The target is a bacterial YhcG N-terminal domain-containing protein.

Target sequence: MTELVPASLLTDIRRMIDSARARAAAAVNAELILLYWQVGRRIRDDVLGGQRVGYGQQILPALARQLRAEYGQGWSEQQLRHCIRAAEVFPDEHCSTGDAYGH

Starting minibinder: SDEELDVLAALLGMSVEELKPLLTPEQRRRARRMLRRLAREFEAAKGSSEAERRVAREFAVLFARLKNEIMRSAQ

Modelled complex:
Amino acid sequence: MTELVPASLLTDIRRMIDSARARAAAAVNAELILLYWQVGRRIRDDVLGGQRVGYGQQILPALARQLRAEYGQGWSEQQLRHCIRAAEVFPDEHCSTGDAYGH
Amino acid sequence: SDEELDVLAALLGMSVEELKPLLTPEQRRRARRMLRRLAREFEAAKGSSEAERRVAREFAVLFARLKNEIMRSAQ
């Protein structure tokens, strides 16, 4: 511990560090949200264009295998299902009018 | 629906089993409104990378605040 460090200098630098860390965390979260949506939309577009039945049984295991080989463990079949679900937040059309979570 | 809970858990970095018992009915309703709004805003932003990024940044903040509230109220 040094007696030569002014308290205001230390306080300012702490604030700069904490602010930068908070901004970095927010940016990562935003990129994850964007990534989930874009990947899910792209898979959904492929299914709609390709007429897929049970695509979780046919496409996702193969896609996950390829992505895992190239990008690592974070690209599992479960992760891809989450991406698809994010892009299909409204697949259930039976929500009643006035429901708190639906239209 | 249960699909919406799955998506919410993924976005918050939690499992459904961890998340489900922590949510109050009010938080569940709010989270679902947030998810539906997110879906609408992404659809409206379709075709503009800048607009999609703005949506993602806005909702990253909103979901972070929601997670903090959920974790506090679970005590």

All structures and effects on binding described here are computed estimates, and none has been tested by experiment.

The first design puts valine in place of the binder's Glu4 and leucine in place of Phe59, and it ranks worse than the starting sequence. Glu4, in helix 1, only grazes the target's Tyr101, and Phe59, in helix 4, only grazes its Ile33. The variant has no reliable modeled pose, and such faint original contacts do not explain why.

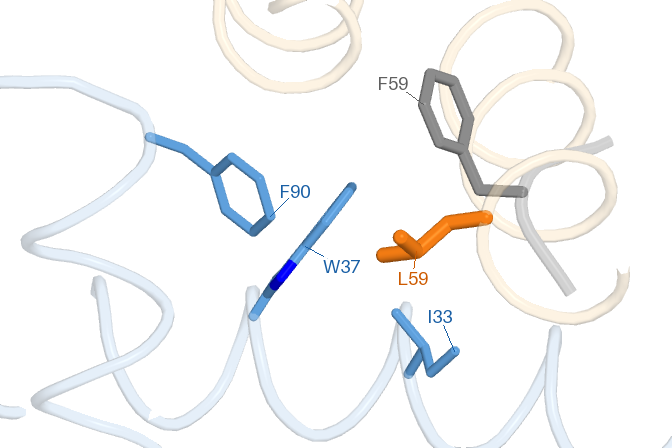
Leucine in place of Phe59 near the target's Ile33, Trp37 and Phe90, with the old side chain gray, the new one orange and target residues blue. These views use one predicted model apiece and draw its polar contacts as dashes; the text follows the consensus of the predictions, so the two can differ.

With glutamate in place of Leu35 and tyrosine in place of Ala60, the binder comes out behind in the prediction and cannot be placed with confidence. Leu35, in helix 3, lies at the edge of the target's Phe90, while Ala60, in helix 4, sits against its Asn29 and Ala30. A charge beside an aromatic ring could be costly, as could a large ring where a methyl group fits.

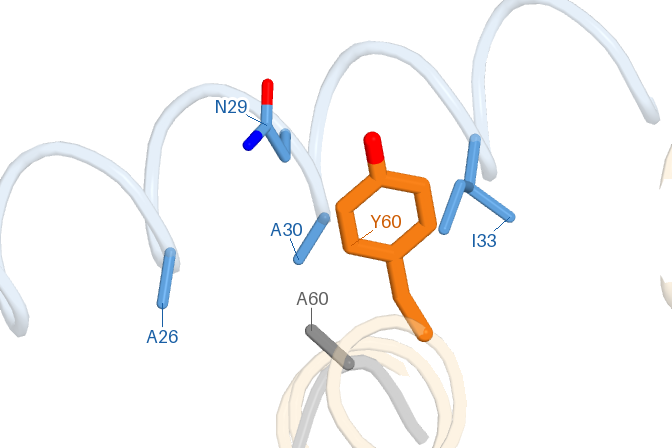
Tyrosine in place of Ala60, with the target's Ala26, Asn29, Ala30 and Ile33.

Glycine in place of Ala10, together with leucine in place of Glu52, gives weaker predicted binding. The pose is again uncertain. The swaps remove a methyl group that rests on the target's His82 and a carboxylate that forms a salt bridge with its Arg41. Glycine may also loosen helix 1, but the two effects cannot be separated.

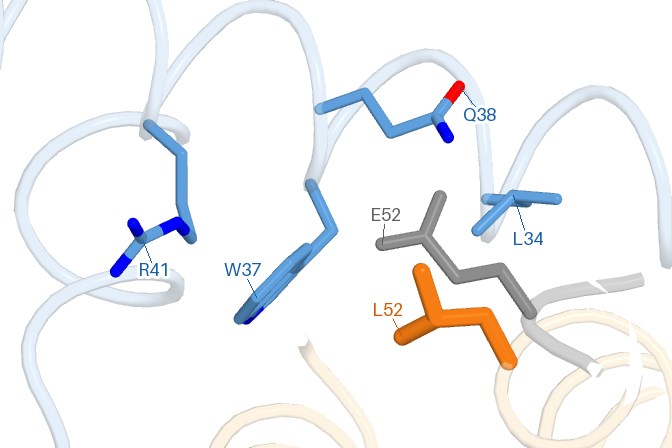
Leucine in place of Glu52, with the target's Leu34, Trp37, Gln38 and Arg41.

The next design has phenylalanine in place of Leu11, isoleucine in place of Arg40 and phenylalanine in place of Lys46. Its predicted affinity is much higher, and it becomes the working design. In helix 1, Phe11 keeps leucine's contact with the target's Ile33 and also reaches Tyr36. Arg40 and Lys46 have no stable partners, whereas Ile40, in helix 3, meets the target's Val89, and Phe46, in a loop, lies against its Arg41. The binder shifts, gaining a salt bridge from Glu4 to the target's Arg85 and losing the one from Glu52. Added nonpolar contact is a likely reason for the gain, though the three swaps share the credit.

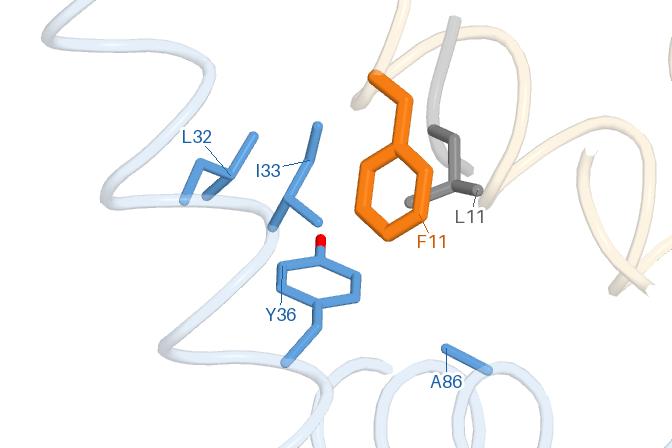
Phenylalanine in place of Leu11, with the target's Leu32, Ile33, Tyr36 and Ala86.

Leucine in place of Glu52 returns, now with glutamate in place of Ala64. This design ranks better and takes over as the working design. After the earlier shift, Glu52 hydrogen-bonds to the target's Trp37; leucine instead nestles against both Leu34 and Trp37. The binder's Phe46 also reaches Trp37, while position 64 makes no lasting contact before or after. Leucine may suit this site now that there is no salt bridge to give up, although its partner swap also differs from the earlier attempt.

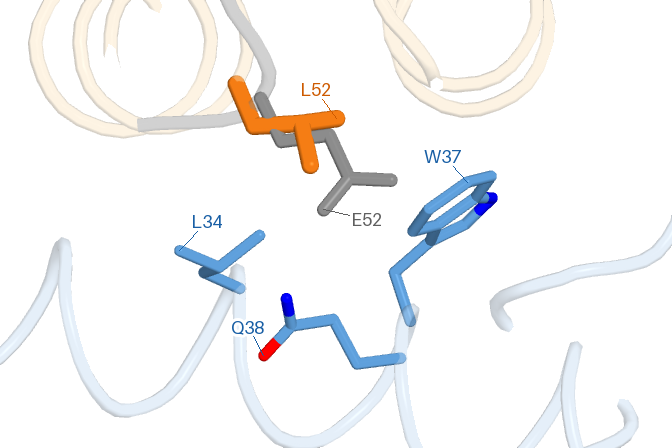
Leucine in place of Glu52, with the target's Leu34, Trp37 and Gln38.

Methionine in place of Ala10 makes predicted binding stronger, and the swap joins the working design. Alanine here touches the target's Tyr36, and methionine extends that contact to Gln79, His82 and Cys83. Its long, flexible side chain appears to fill space between target helices that alanine leaves empty. Nearby, the binder's Glu3 gains a salt bridge to the target's Arg85, while Asp6 loses a hydrogen bond to the target's His82. Since this is the only swap, the gain belongs to it.

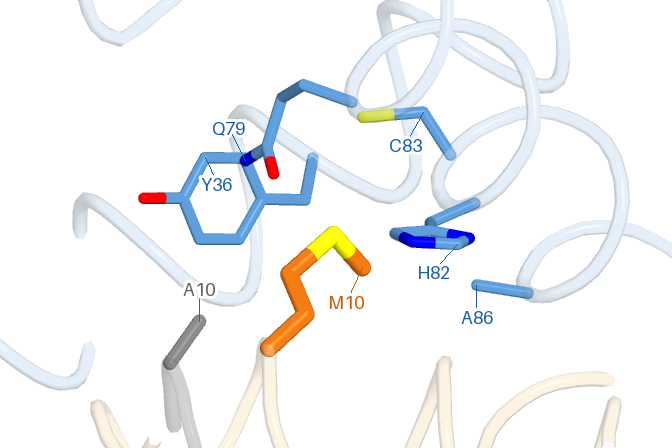
Methionine in place of Ala10, with the target's Tyr36, Gln79, His82, Cys83 and Ala86.

With methionine in place of Phe42 and tryptophan in place of Phe46, the prediction is about level, so the working design stays. Met42, in helix 3, holds on to the target's Leu34 and Trp37 but loses Ile33, which the binder's Leu38 and Ala56 pick up. Trp46 covers the target's Trp37 and Arg41 just as phenylalanine does, so the larger ring finds no new partner.

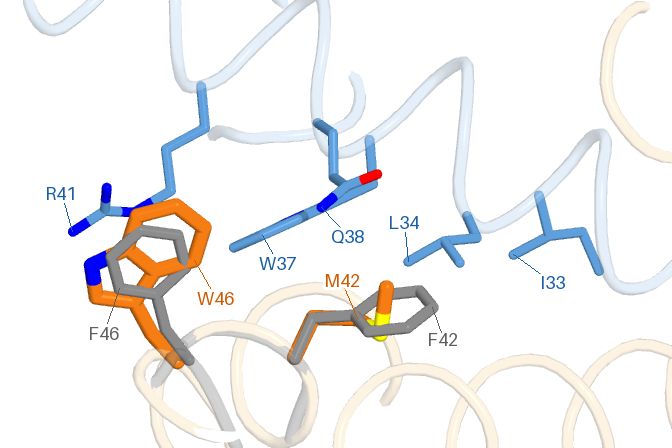
Methionine in place of Phe42 and tryptophan in place of Phe46, with the target's Ile33, Leu34, Trp37 and Arg41.

Another design combines aspartate in place of Glu3, alanine in place of Val7 and tryptophan in place of Phe46. Predicted affinity is lower. Asp3 keeps the salt bridge to the target's Arg85, and Trp46 keeps the contacts of its predecessor. Val7, however, spans the target's His82, Arg85, Ala86 and Phe90, of which alanine retains only Ala86. That lost packing is the most likely cause.

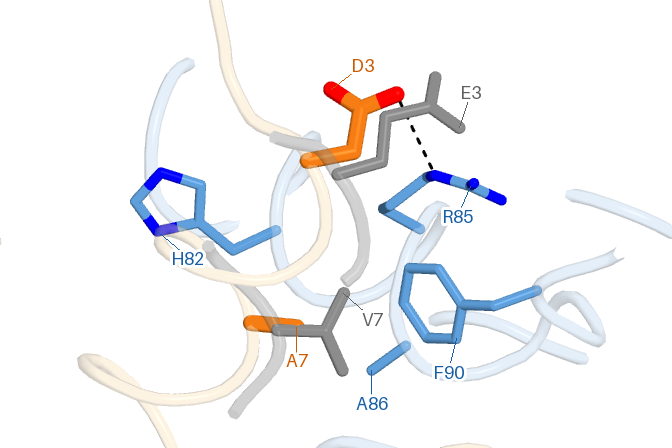
Alanine in place of Val7 and aspartate in place of Glu3, with the target's His82, Arg85, Ala86 and Phe90.

Leucine in place of Val7, tyrosine in place of Glu43 and proline in place of Phe46 leave the binder far behind in the prediction. The pose moves, and Leu7 touches only the target's His82. Tyr43 trades glutamate's salt bridges with the target's Arg41 and Arg44 for contact with His94, and Pro46 finds no lasting partner. Any of these losses could matter.

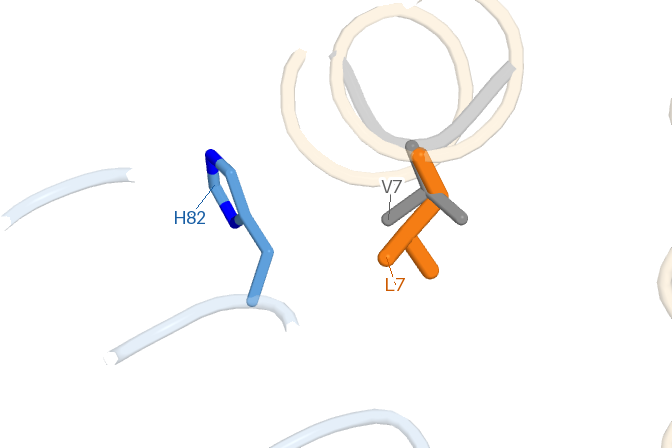
Leucine in place of Val7 beside the target's His82, with the previous binder overlaid on the new pose.

A design with proline in place of Val7, leucine in place of Ala39 and serine in place of Ala60 ranks much worse. It yields no dependable pose, so the reasons are conjecture. Proline may distort helix 1, and leucine may be crowded where Ala39 meets the target's Val89. Serine brings a polar group to the close contact with the target's Asn29 and Ala30.

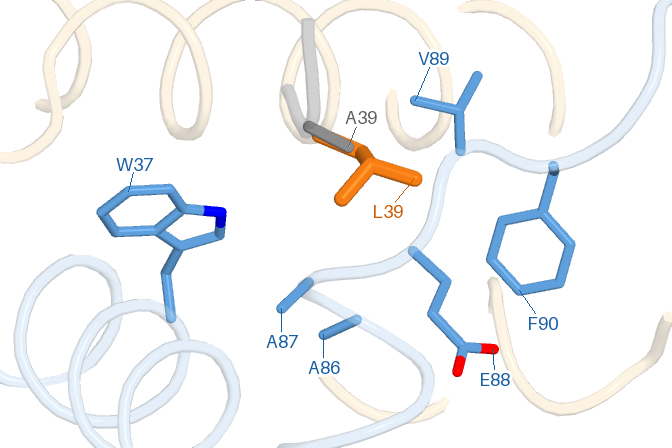
Leucine in place of Ala39, overlaid on the earlier pose, with the target's Trp37, Ala86, Val89 and Phe90.

Glutamate in place of Arg33, arginine in place of Leu35 and methionine in place of Phe42, all in helix 3, make predicted binding much weaker. Position 33 has little contact either way. Leu35 rests on the target's Phe90, but arginine merely brushes its Ala86, and in the shifted pose Met42 keeps only the target's Trp37. The binder's Glu4 and Val7 also come away from Phe90. Since Met42 is tolerated in an earlier combination, suspicion falls on the other swaps, particularly the charge at position 35.

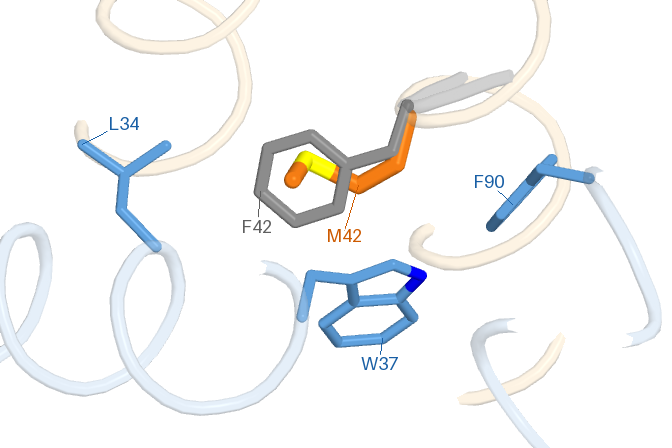
Methionine in place of Phe42, with the target's Leu34, Trp37 and Phe90 and the previous binder overlaid on the new pose.

Predicted affinity is essentially unchanged with isoleucine in place of Leu38 and methionine in place of Phe46, and neither swap is kept. Both side chains at position 38 make only glancing contact with the target. Met46 stays on the target's Trp37 but gives up Arg41, which suggests that a ring is not essential here.

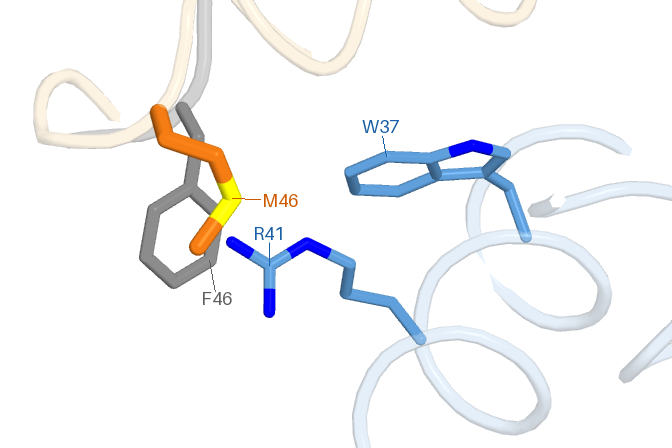
Methionine in place of Phe46, with the target's Trp37 and Arg41.

With methionine in place of both Arg36 and Ala39, the design comes out behind in the prediction. Arg36 lies along the target's Val89 and Asp92 and hydrogen-bonds to the backbone of Phe90. Methionine cannot donate that bond and loses steady contact altogether. Met39 moves from the target's Val89 to its Ala86 and Pro91, while the binder's Glu4 and Val7 lose touch with Phe90. The pair seems to disturb the fit around this target loop.

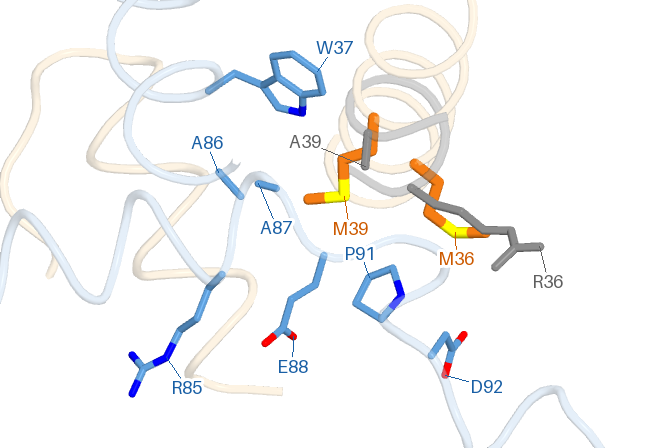
Methionine in place of Ala39 and Arg36, with the target's Trp37, Ala86, Pro91 and Asp92.

Tyrosine in place of Ile40, arginine in place of Phe42 and leucine in place of Phe46 give a design that ranks far worse. The binder moves, and Tyr40 loses the target's Val89. Arg42 and Leu46 each keep only the target's Trp37. A charged group is probably a poor match for the nonpolar patch of Ile33, Leu34 and Trp37 that the binder's Phe42 covers, though its effect is not isolated.

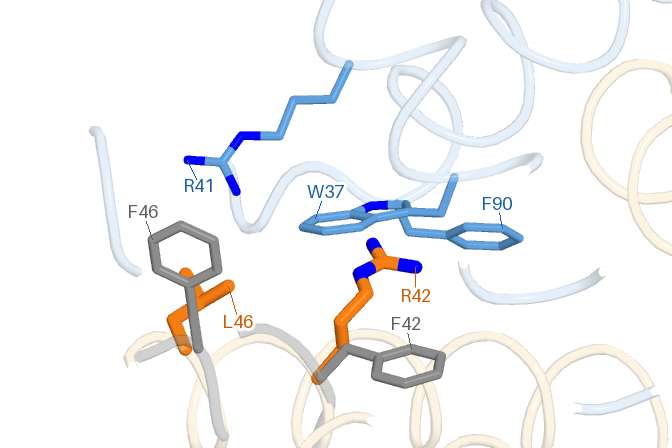
Arginine in place of Phe42 and leucine in place of Phe46, with the target's Trp37, Arg41 and Phe90 and the previous binder overlaid on the new pose.

Phenylalanine in place of Glu4 ranks about the same as the working design and is not adopted. Either side chain lies against the target's Phe90. The binder's Glu3 loses its salt bridge to the target's Arg85, while Asp2 gains a backbone hydrogen bond to that arginine and Arg29 reaches the target's Glu93. These changes may simply cancel.

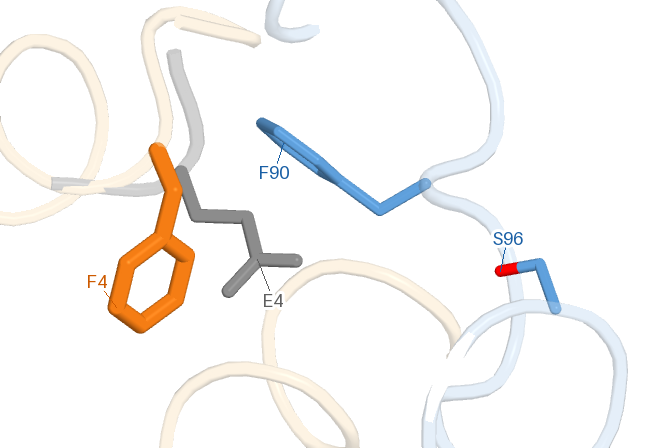
Phenylalanine in place of Glu4, with the target's Phe90 and Ser96.

With isoleucine in place of Ala56, predicted affinity is far lower. Ala56 sits in helix 4 directly against the target's Ala30, and the variant has no trustworthy pose. Alanine against alanine lets helices approach closely, so a branched side chain probably holds them apart.

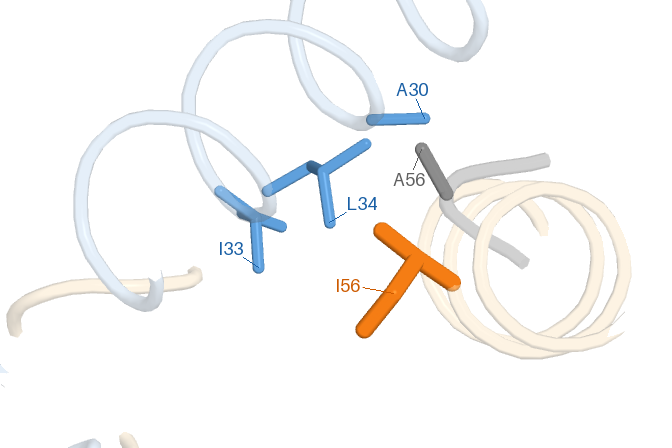
Isoleucine in place of Ala56, with the target's Ala30, Ile33 and Leu34.

Leucine in place of Ala56 makes predicted binding far weaker, again without a reliable pose. Leucine branches farther from the backbone than isoleucine and generally suits helices well. The shared result therefore points to a lack of room opposite the target's Ala30.

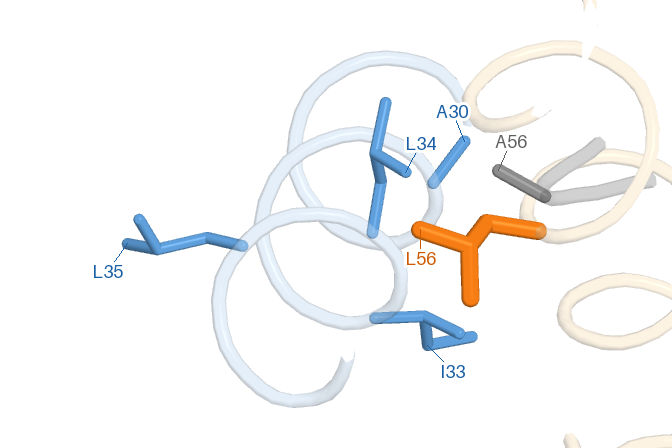
Leucine in place of Ala56, overlaid on the earlier pose, with the target's Ala30, Ile33, Leu34 and Leu35.

The best design overall carries Met10, Phe11, Ile40, Phe46, Leu52 and Glu64. It ranks far better than the start, and its interface is modeled with confidence.

Final sequence: SDEELDVLAMFLGMSVEELKPLLTPEQRRRARRMLRRLAIEFEAAFGSSEALRRVAREFAVLFERLKNEIMRSAQ

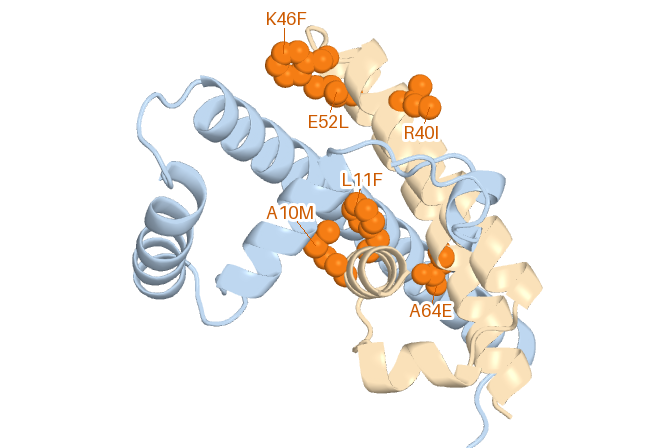
The final complex, with the target pale blue, the binder pale orange and side chains that differ from the start as orange spheres.

For this target, the predictions favor broad nonpolar coverage. In the binder's helix 1, they favor a long side chain at position 10, where methionine reaches the target's Tyr36, Gln79, His82 and Cys83. Beside it, phenylalanine at 11 covers the target's Ile33 and Tyr36, and valine at 7 fits among its His82, Arg85, Ala86 and Phe90. The target's Leu34 and Trp37 appear to suit sizable hydrophobic residues at binder positions 42, 46 and 52, with some latitude at 42 and 46. Its loop at Val89 and Phe90 is met by the binder's Leu35, Ala39 and Ile40.

The favored design also keeps polar partners. The binder's Arg36 bonds to the backbone of that loop, an acid at position 3 pairs with the target's Arg85, and one at 43 pairs with its Arg41 and Arg44.

The clearest thing the predictions disfavor is bulk at binder position 56. On weaker evidence from combined swaps, they also argue against replacing Val7, Arg36, Ala39 or Ala60, and against putting a charge at position 35 or 42.